Substitutions in a nanobody directed at a plant NTF2 domain

Target, an NTF2 domain-containing protein from Mesangiospermae: MEEQVETVGKAFVDHYYHLFDNDRPSLTSLYQPMSMLSFEGQRLEGTENICNKLNQLPFGQCHHAISTIDAQPSSFPGGIMVFVSGSLQLPGQDYPLRFSQMFHLIPAAEGNFFIQNDIFRLNYG

Starting nanobody: EVQLVESGGGLVQAGGSLRLFCAASGFTISDYFMAWLRQAPGKRREWVALITSRGSKLYADSVKDRFTISRDNAKNTVSLQMNSLKPEDTAIYFCARYEGFRVDLWGQGTQVTVSS

The site comprised the target's N-terminal helix (Gln4 to His15), the strand and turn from Leu105 to Phe113, and neighbouring residues such as Ser29 and Gly78. All structures and outcomes below are model predictions, untested by experiment. Numbering is sequential along each chain rather than by antibody convention. Substitutions were made in the binder, each step starting from the best design so far, the baseline.

The first step was Thr52Ser + Lys57Ile, in CDR2. Thr52 grazed target Thr7 and Val8, and Lys57 made a backbone hydrogen bond to Gln4. Introducing the pair greatly decreased predicted affinity. No reliable pose emerged, and the loss could not be assigned to either substitution.

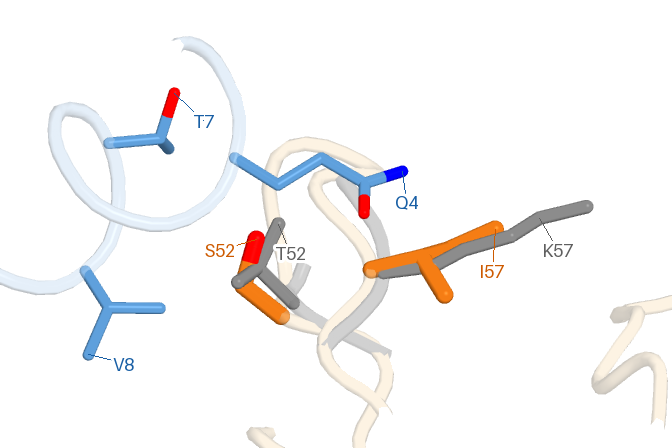
Thr52Ser + Lys57Ile overlaid on the baseline pose near Gln4, Thr7 and Val8, with old side chains gray, new ones orange and target residues blue. Throughout, dashed lines are the polar contacts of just the one model drawn; the discussion ignores those that don't recur across predictions.

Arg102Trp + Val103Tyr altered CDR3. Arg102 hydrogen-bonded to the target's Ser29 backbone and lay against Asn112; Val103 touched Gly111 and made a backbone hydrogen bond to Asn112. The computed call was much worse. The complex could not be modelled with confidence, perhaps because one or both rings were too bulky here.

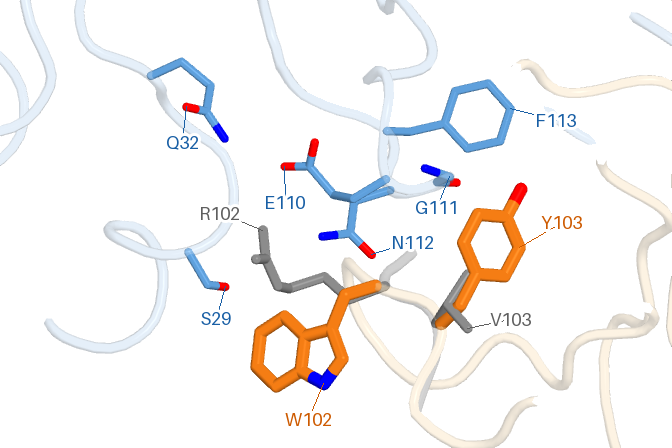
Arg102Trp + Val103Tyr overlaid on the baseline pose near Ser29, Gly111 and Asn112.

In Ser53Asp + Ser56Ala, Ser53 had no lasting target contact, while Ser56 rested against target Gln4 and Thr7 and hydrogen-bonded to the latter. Relative to the baseline, the pair was predicted to strongly favor complex formation, and it was carried forward. Asp53 also made no lasting contact, and Ala56 kept the packing without the hydrogen bond. The contacts did not explain the gain, and neither substitution was tried alone.

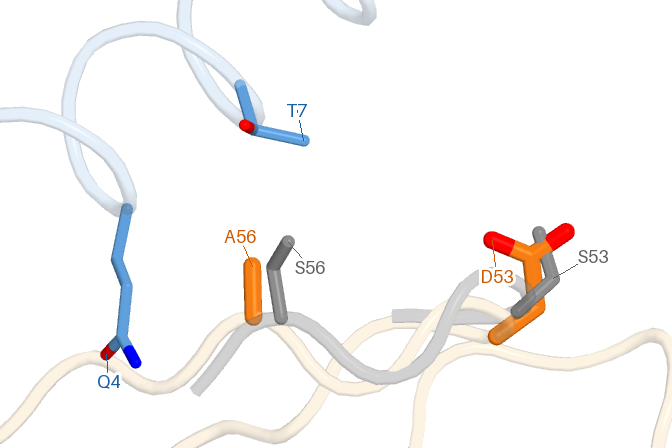
Ser53Asp + Ser56Ala with target Gln4 and Thr7.

Tyr98Phe removed the hydroxyl from a CDR3 residue that hydrogen-bonded to the target's Gly111 backbone and packed against Gly111 and Phe113. The modelled outcome for binding was a steep decline. No dependable pose remained. Since phenylalanine retains the ring, the hydroxyl's hydrogen bond was probably an important anchor.

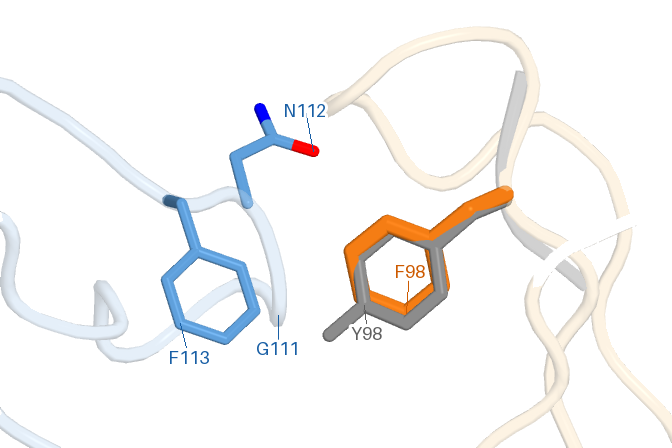
Tyr98Phe with target Gly111, Asn112 and Phe113.

Thr52Trp + Tyr98Ile replaced a threonine that brushed target Val8 and the tyrosine bonded to Gly111. Introducing them sharply lowered predicted affinity. The binder's placement became uncertain. Isoleucine, like phenylalanine, lacks the hydroxyl, which may have been enough, so little could be inferred about Trp52.

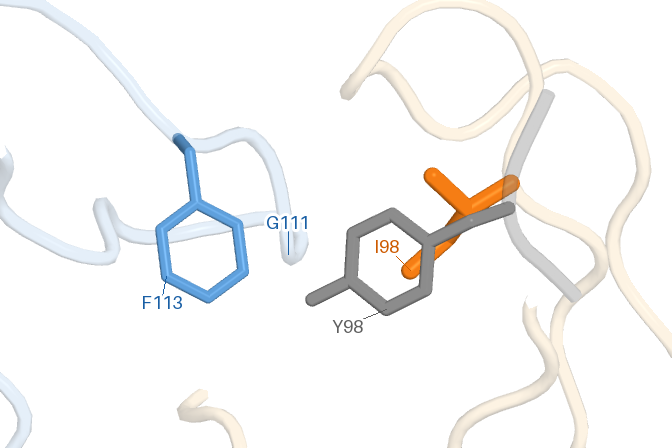
Tyr98Ile with target Gly111 and Phe113.

Next came Tyr59Ile + Phe101Leu. Tyr59, in CDR2, had no persistent target contact. Phe101, in CDR3, sat among target Ala11, Phe12, His15, Leu105 and Phe113, its backbone hydrogen-bonded to that of Phe113. The prediction was far worse, with no trustworthy pose. Leucine may have underfilled this largely hydrophobic pocket, although Tyr59Ile could have contributed.

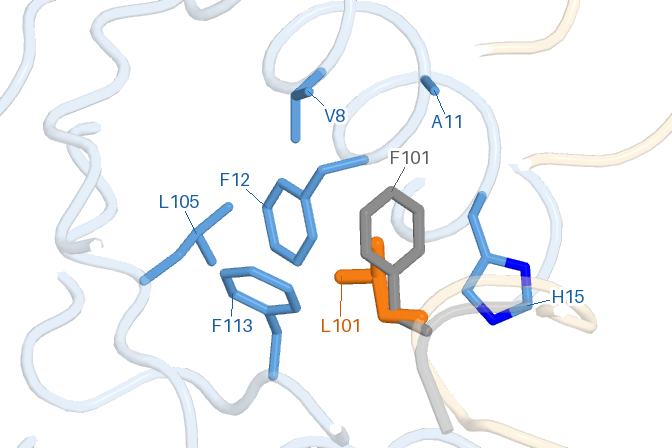
Phe101Leu with target Ala11, Phe12, His15, Leu105 and Phe113.

Val103His changed the valine lying against target Gly111 and bonded through its backbone to Asn112. It was predicted to strongly disfavor complex formation. No convincing pose was found. A polar ring may fit poorly this close to the target backbone, and the result suggested that Tyr103 could have accounted for the earlier paired loss.

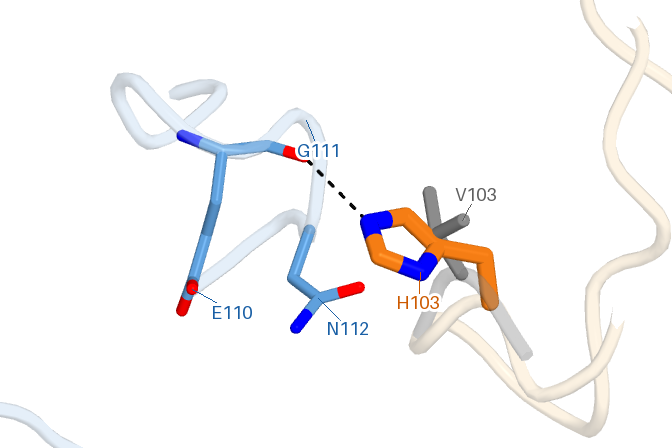
Val103His with target Glu110, Gly111 and Asn112.

Arg102Gln replaced the arginine that touched target Ser29 and Asn112 and hydrogen-bonded to the Ser29 backbone. Computed binding showed essentially no change, and the baseline was kept. Gln102 preserved the hydrogen bond and the Asn112 contact, so the positive charge appeared dispensable.

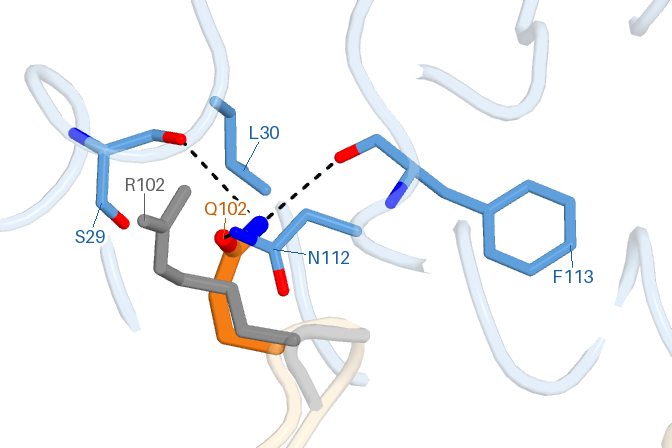
Arg102Gln with target Ser29, Leu30, Asn112 and Phe113.

Leu50Val + Phe101Pro involved two residues that touched target Phe113, Leu50 from CDR2 and Phe101 from within the pocket. Introducing the pair markedly decreased predicted affinity and left the pose unresolved. Proline lacks both an aromatic ring and a backbone NH, and valine shortens the reach of position 50; either substitution may have been responsible.

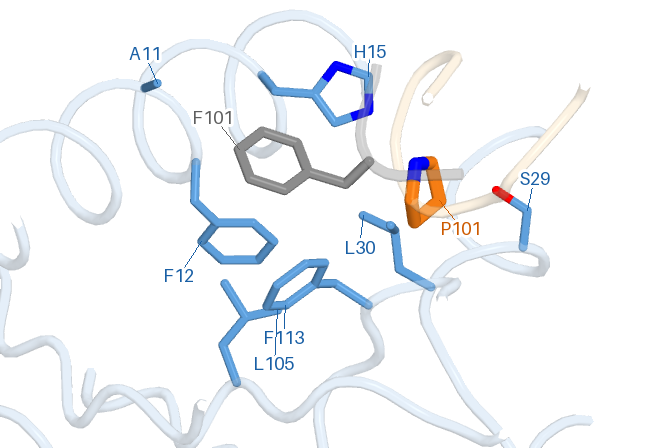
Phe101Pro overlaid on the baseline pose near Ala11, Phe12, His15 and Phe113.

Arg102Lys returned to the residue contacting target Ser29 and Asn112. The computed call was no real difference, and it was not adopted. Lys102 touched both residues but lacked the hydrogen bond to Ser29, suggesting that this bond also contributed little.

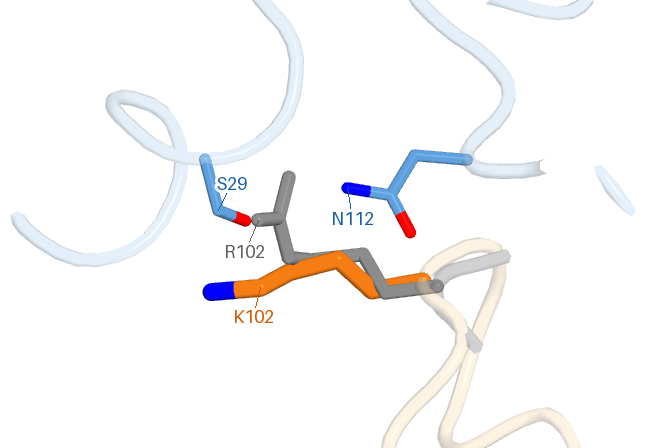
Arg102Lys with target Ser29 and Asn112.

Phe101Val altered the pocket residue alone, between the target's first helix and Phe113. Against the baseline, it was predicted to disfavor the complex heavily. The model gave no reliable pose. A short, branched side chain probably left much of the pocket empty, consistent with the leucine and proline variants.

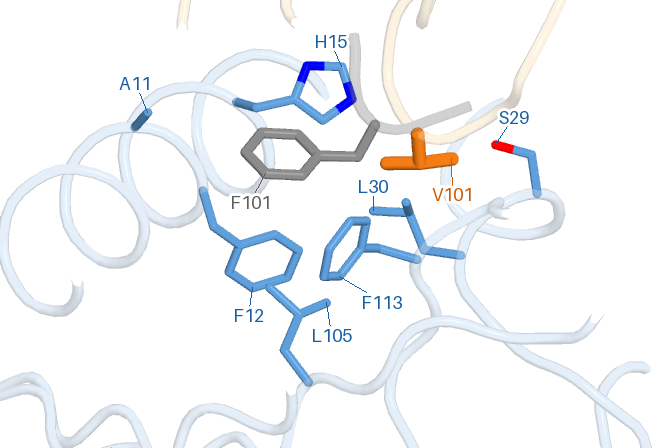
Phe101Val overlaid on the baseline pose near Phe12, His15, Leu105 and Phe113.

Thr52Ile changed the CDR2 threonine that only skimmed target Val8. The modelled outcome for binding was an improvement, and this design became the baseline. Ile52 packed against Thr7 and Val8, while binder Arg54 gained contacts with Thr7 and Ala11 and a salt bridge to Asp14. Isoleucine keeps threonine's branching but is larger and nonpolar, and probably seated the loop more snugly on the helix.

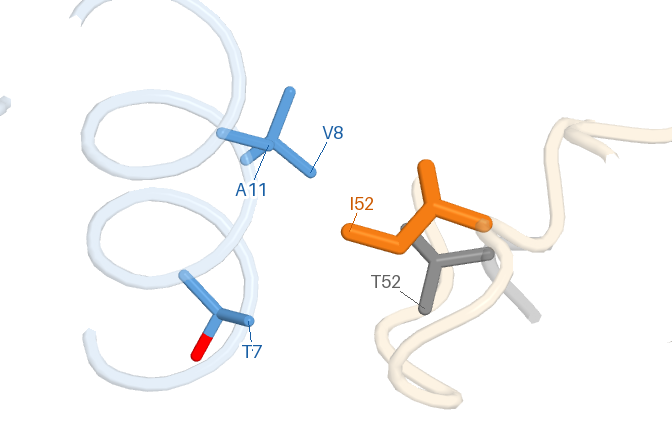
Thr52Ile with target Thr7, Val8 and Ala11.

Phe101Tyr added a hydroxyl to the ring enclosed by target Ala11, Phe12, His15, Leu105 and Phe113. Introducing it greatly reduced predicted affinity. No pose could be assigned confidently. The pocket may lack room or a partner for a buried hydroxyl; together with valine, this pointed to a close fit for phenylalanine.

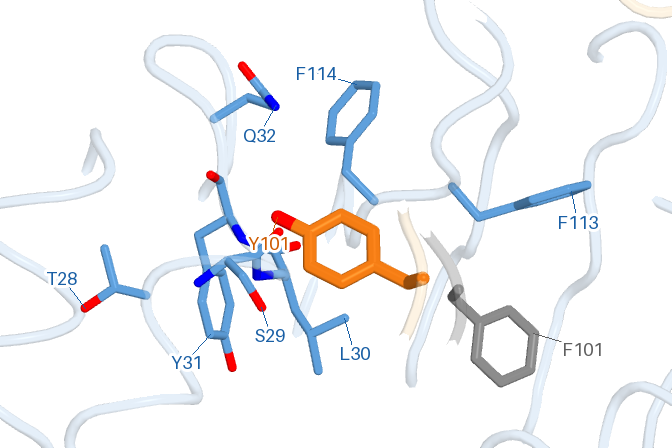
Phe101Tyr overlaid on the baseline pose near Ser29, Leu30, Tyr31 and Phe113.

Arg102Gln was then made in the Ile52 background, where the arginine still met target Ser29 and Asn112. The prediction was about the same, and arginine stayed. Gln102 hydrogen-bonded to Asn112 and to the Ser29 and Phe113 backbones. The additional bonds may merely have replaced ones otherwise made with water.

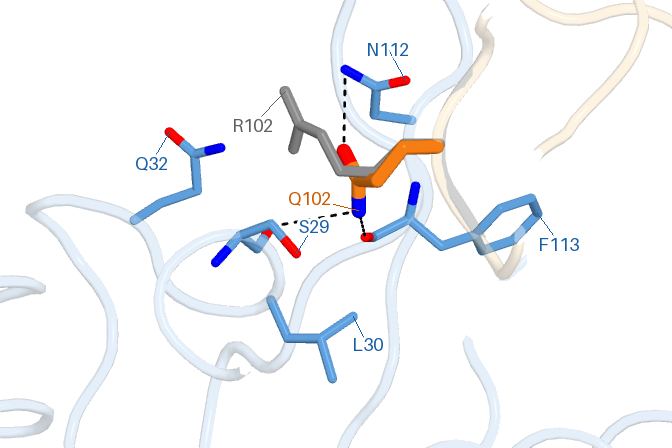
Arg102Gln with target Ser29, Gln32, Asn112 and Phe113.

Arg54Lys + Arg102Gln repeated that substitution while replacing the CDR2 arginine that touched target Thr7 and Ala11 and paired with Asp14. In the model, the pair left complex formation largely unaffected, and it was not retained. Lys54 touched only Thr7, Gln102 bonded as in the preceding step, and binder Trp47 gained a contact with Phe113. The salt bridge thus seemed unnecessary, which favored packing as the explanation for the Thr52Ile gain.

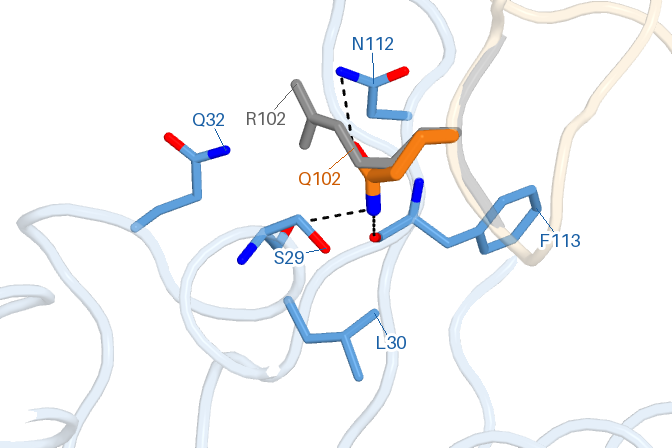
Arg102Gln with target Ser29, Leu30, Asn112 and Phe113.

Ile52Asn + Ala56Ser affected two helix-facing residues, Ile52 against target Thr7 and Val8, and Ala56 against Gln4 and Thr7. The computed outcome was a large decline in binding, without a credible pose. Both substitutions put polar groups at positions where earlier gains had involved nonpolar ones, but their shares could not be separated.

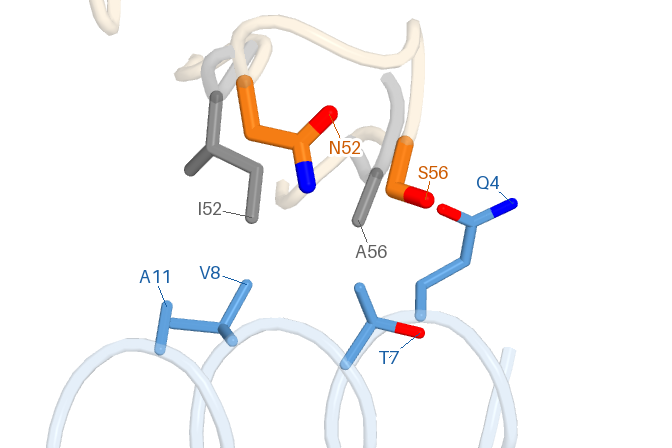
Ile52Asn + Ala56Ser overlaid on the baseline pose near Gln4, Thr7, Val8 and Ala11.

Val103Ile lengthened the side chain resting on target Gly111 beside the backbone bond to Asn112. Introducing it left predicted affinity about unchanged, and valine was kept. Ile103 maintained both interactions. The position apparently accepted a slightly larger aliphatic group more readily than the rings of histidine or, possibly, tyrosine.

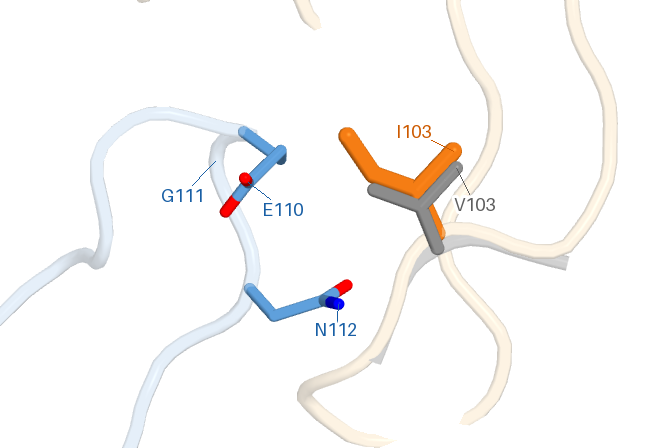
Val103Ile with target Glu110, Gly111 and Asn112.

In Leu58Ile + Gly100Thr, CDR2 Leu58 lay against target Val5 and Val8, and CDR3 Gly100 just reached His15. The computed call was much worse, and no firm pose was obtained. Altered branching at 58 may have spoiled the packing, or a side chain at 100 may have distorted the loop next to Phe101.

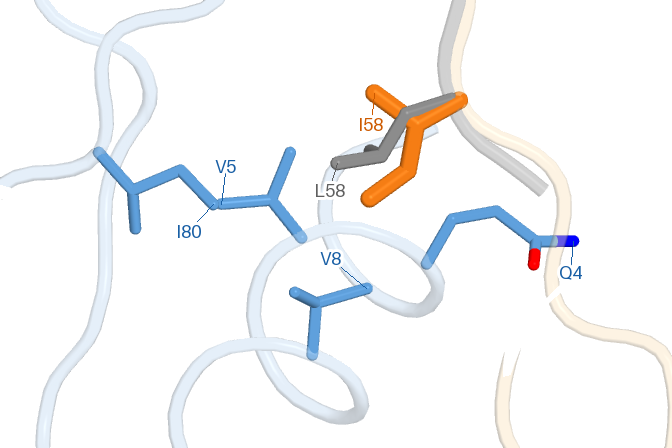
Leu58Ile overlaid on the baseline pose near Gln4, Val5, Val8 and Ile80.

The best design carried Thr52Ile + Ser53Asp + Ser56Ala. It was predicted to bind far better than the starting nanobody, with moderate confidence in the modelled interface.

Final nanobody: EVQLVESGGGLVQAGGSLRLFCAASGFTISDYFMAWLRQAPGKRREWVALIIDRGAKLYADSVKDRFTISRDNAKNTVSLQMNSLKPEDTAIYFCARYEGFRVDLWGQGTQVTVSS

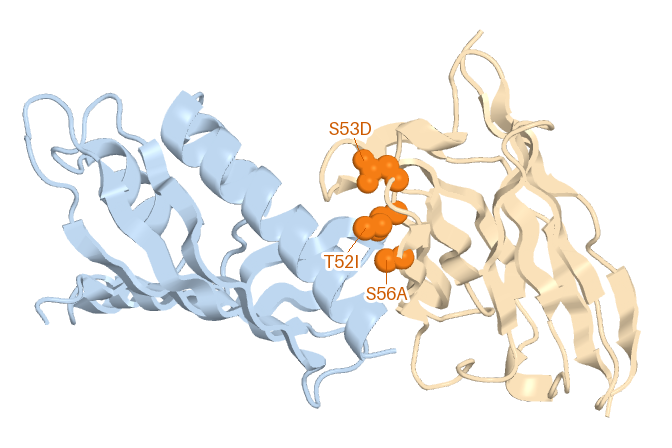
The final complex, with the target pale blue, the binder pale orange and the side chains that differ from the start as orange spheres.

Overall, the predictions favored two anchors in CDR3: phenylalanine at 101, filling the pocket between the target's first helix and Phe113, and tyrosine at 98, bonded to the Gly111 backbone. Position 103 suited valine or isoleucine, whereas 102 accepted arginine, lysine or glutamine. In CDR2 they favored nonpolar packing on the helix around Thr7 and Val8, through Ile52, with Ala56 and Asp53 supported only as a pair. Leu50 and Leu58 added hydrophobic contacts, and framework Trp47 and Trp106 met the target at Gly78 and Pro107 and at Glu110, respectively. The Asp14 salt bridge appeared optional. The predictions argued against shrinking or hydroxylating Phe101, removing the Tyr98 hydroxyl or placing a polar ring at 103, and, less certainly, against polar side chains at 52 and 56.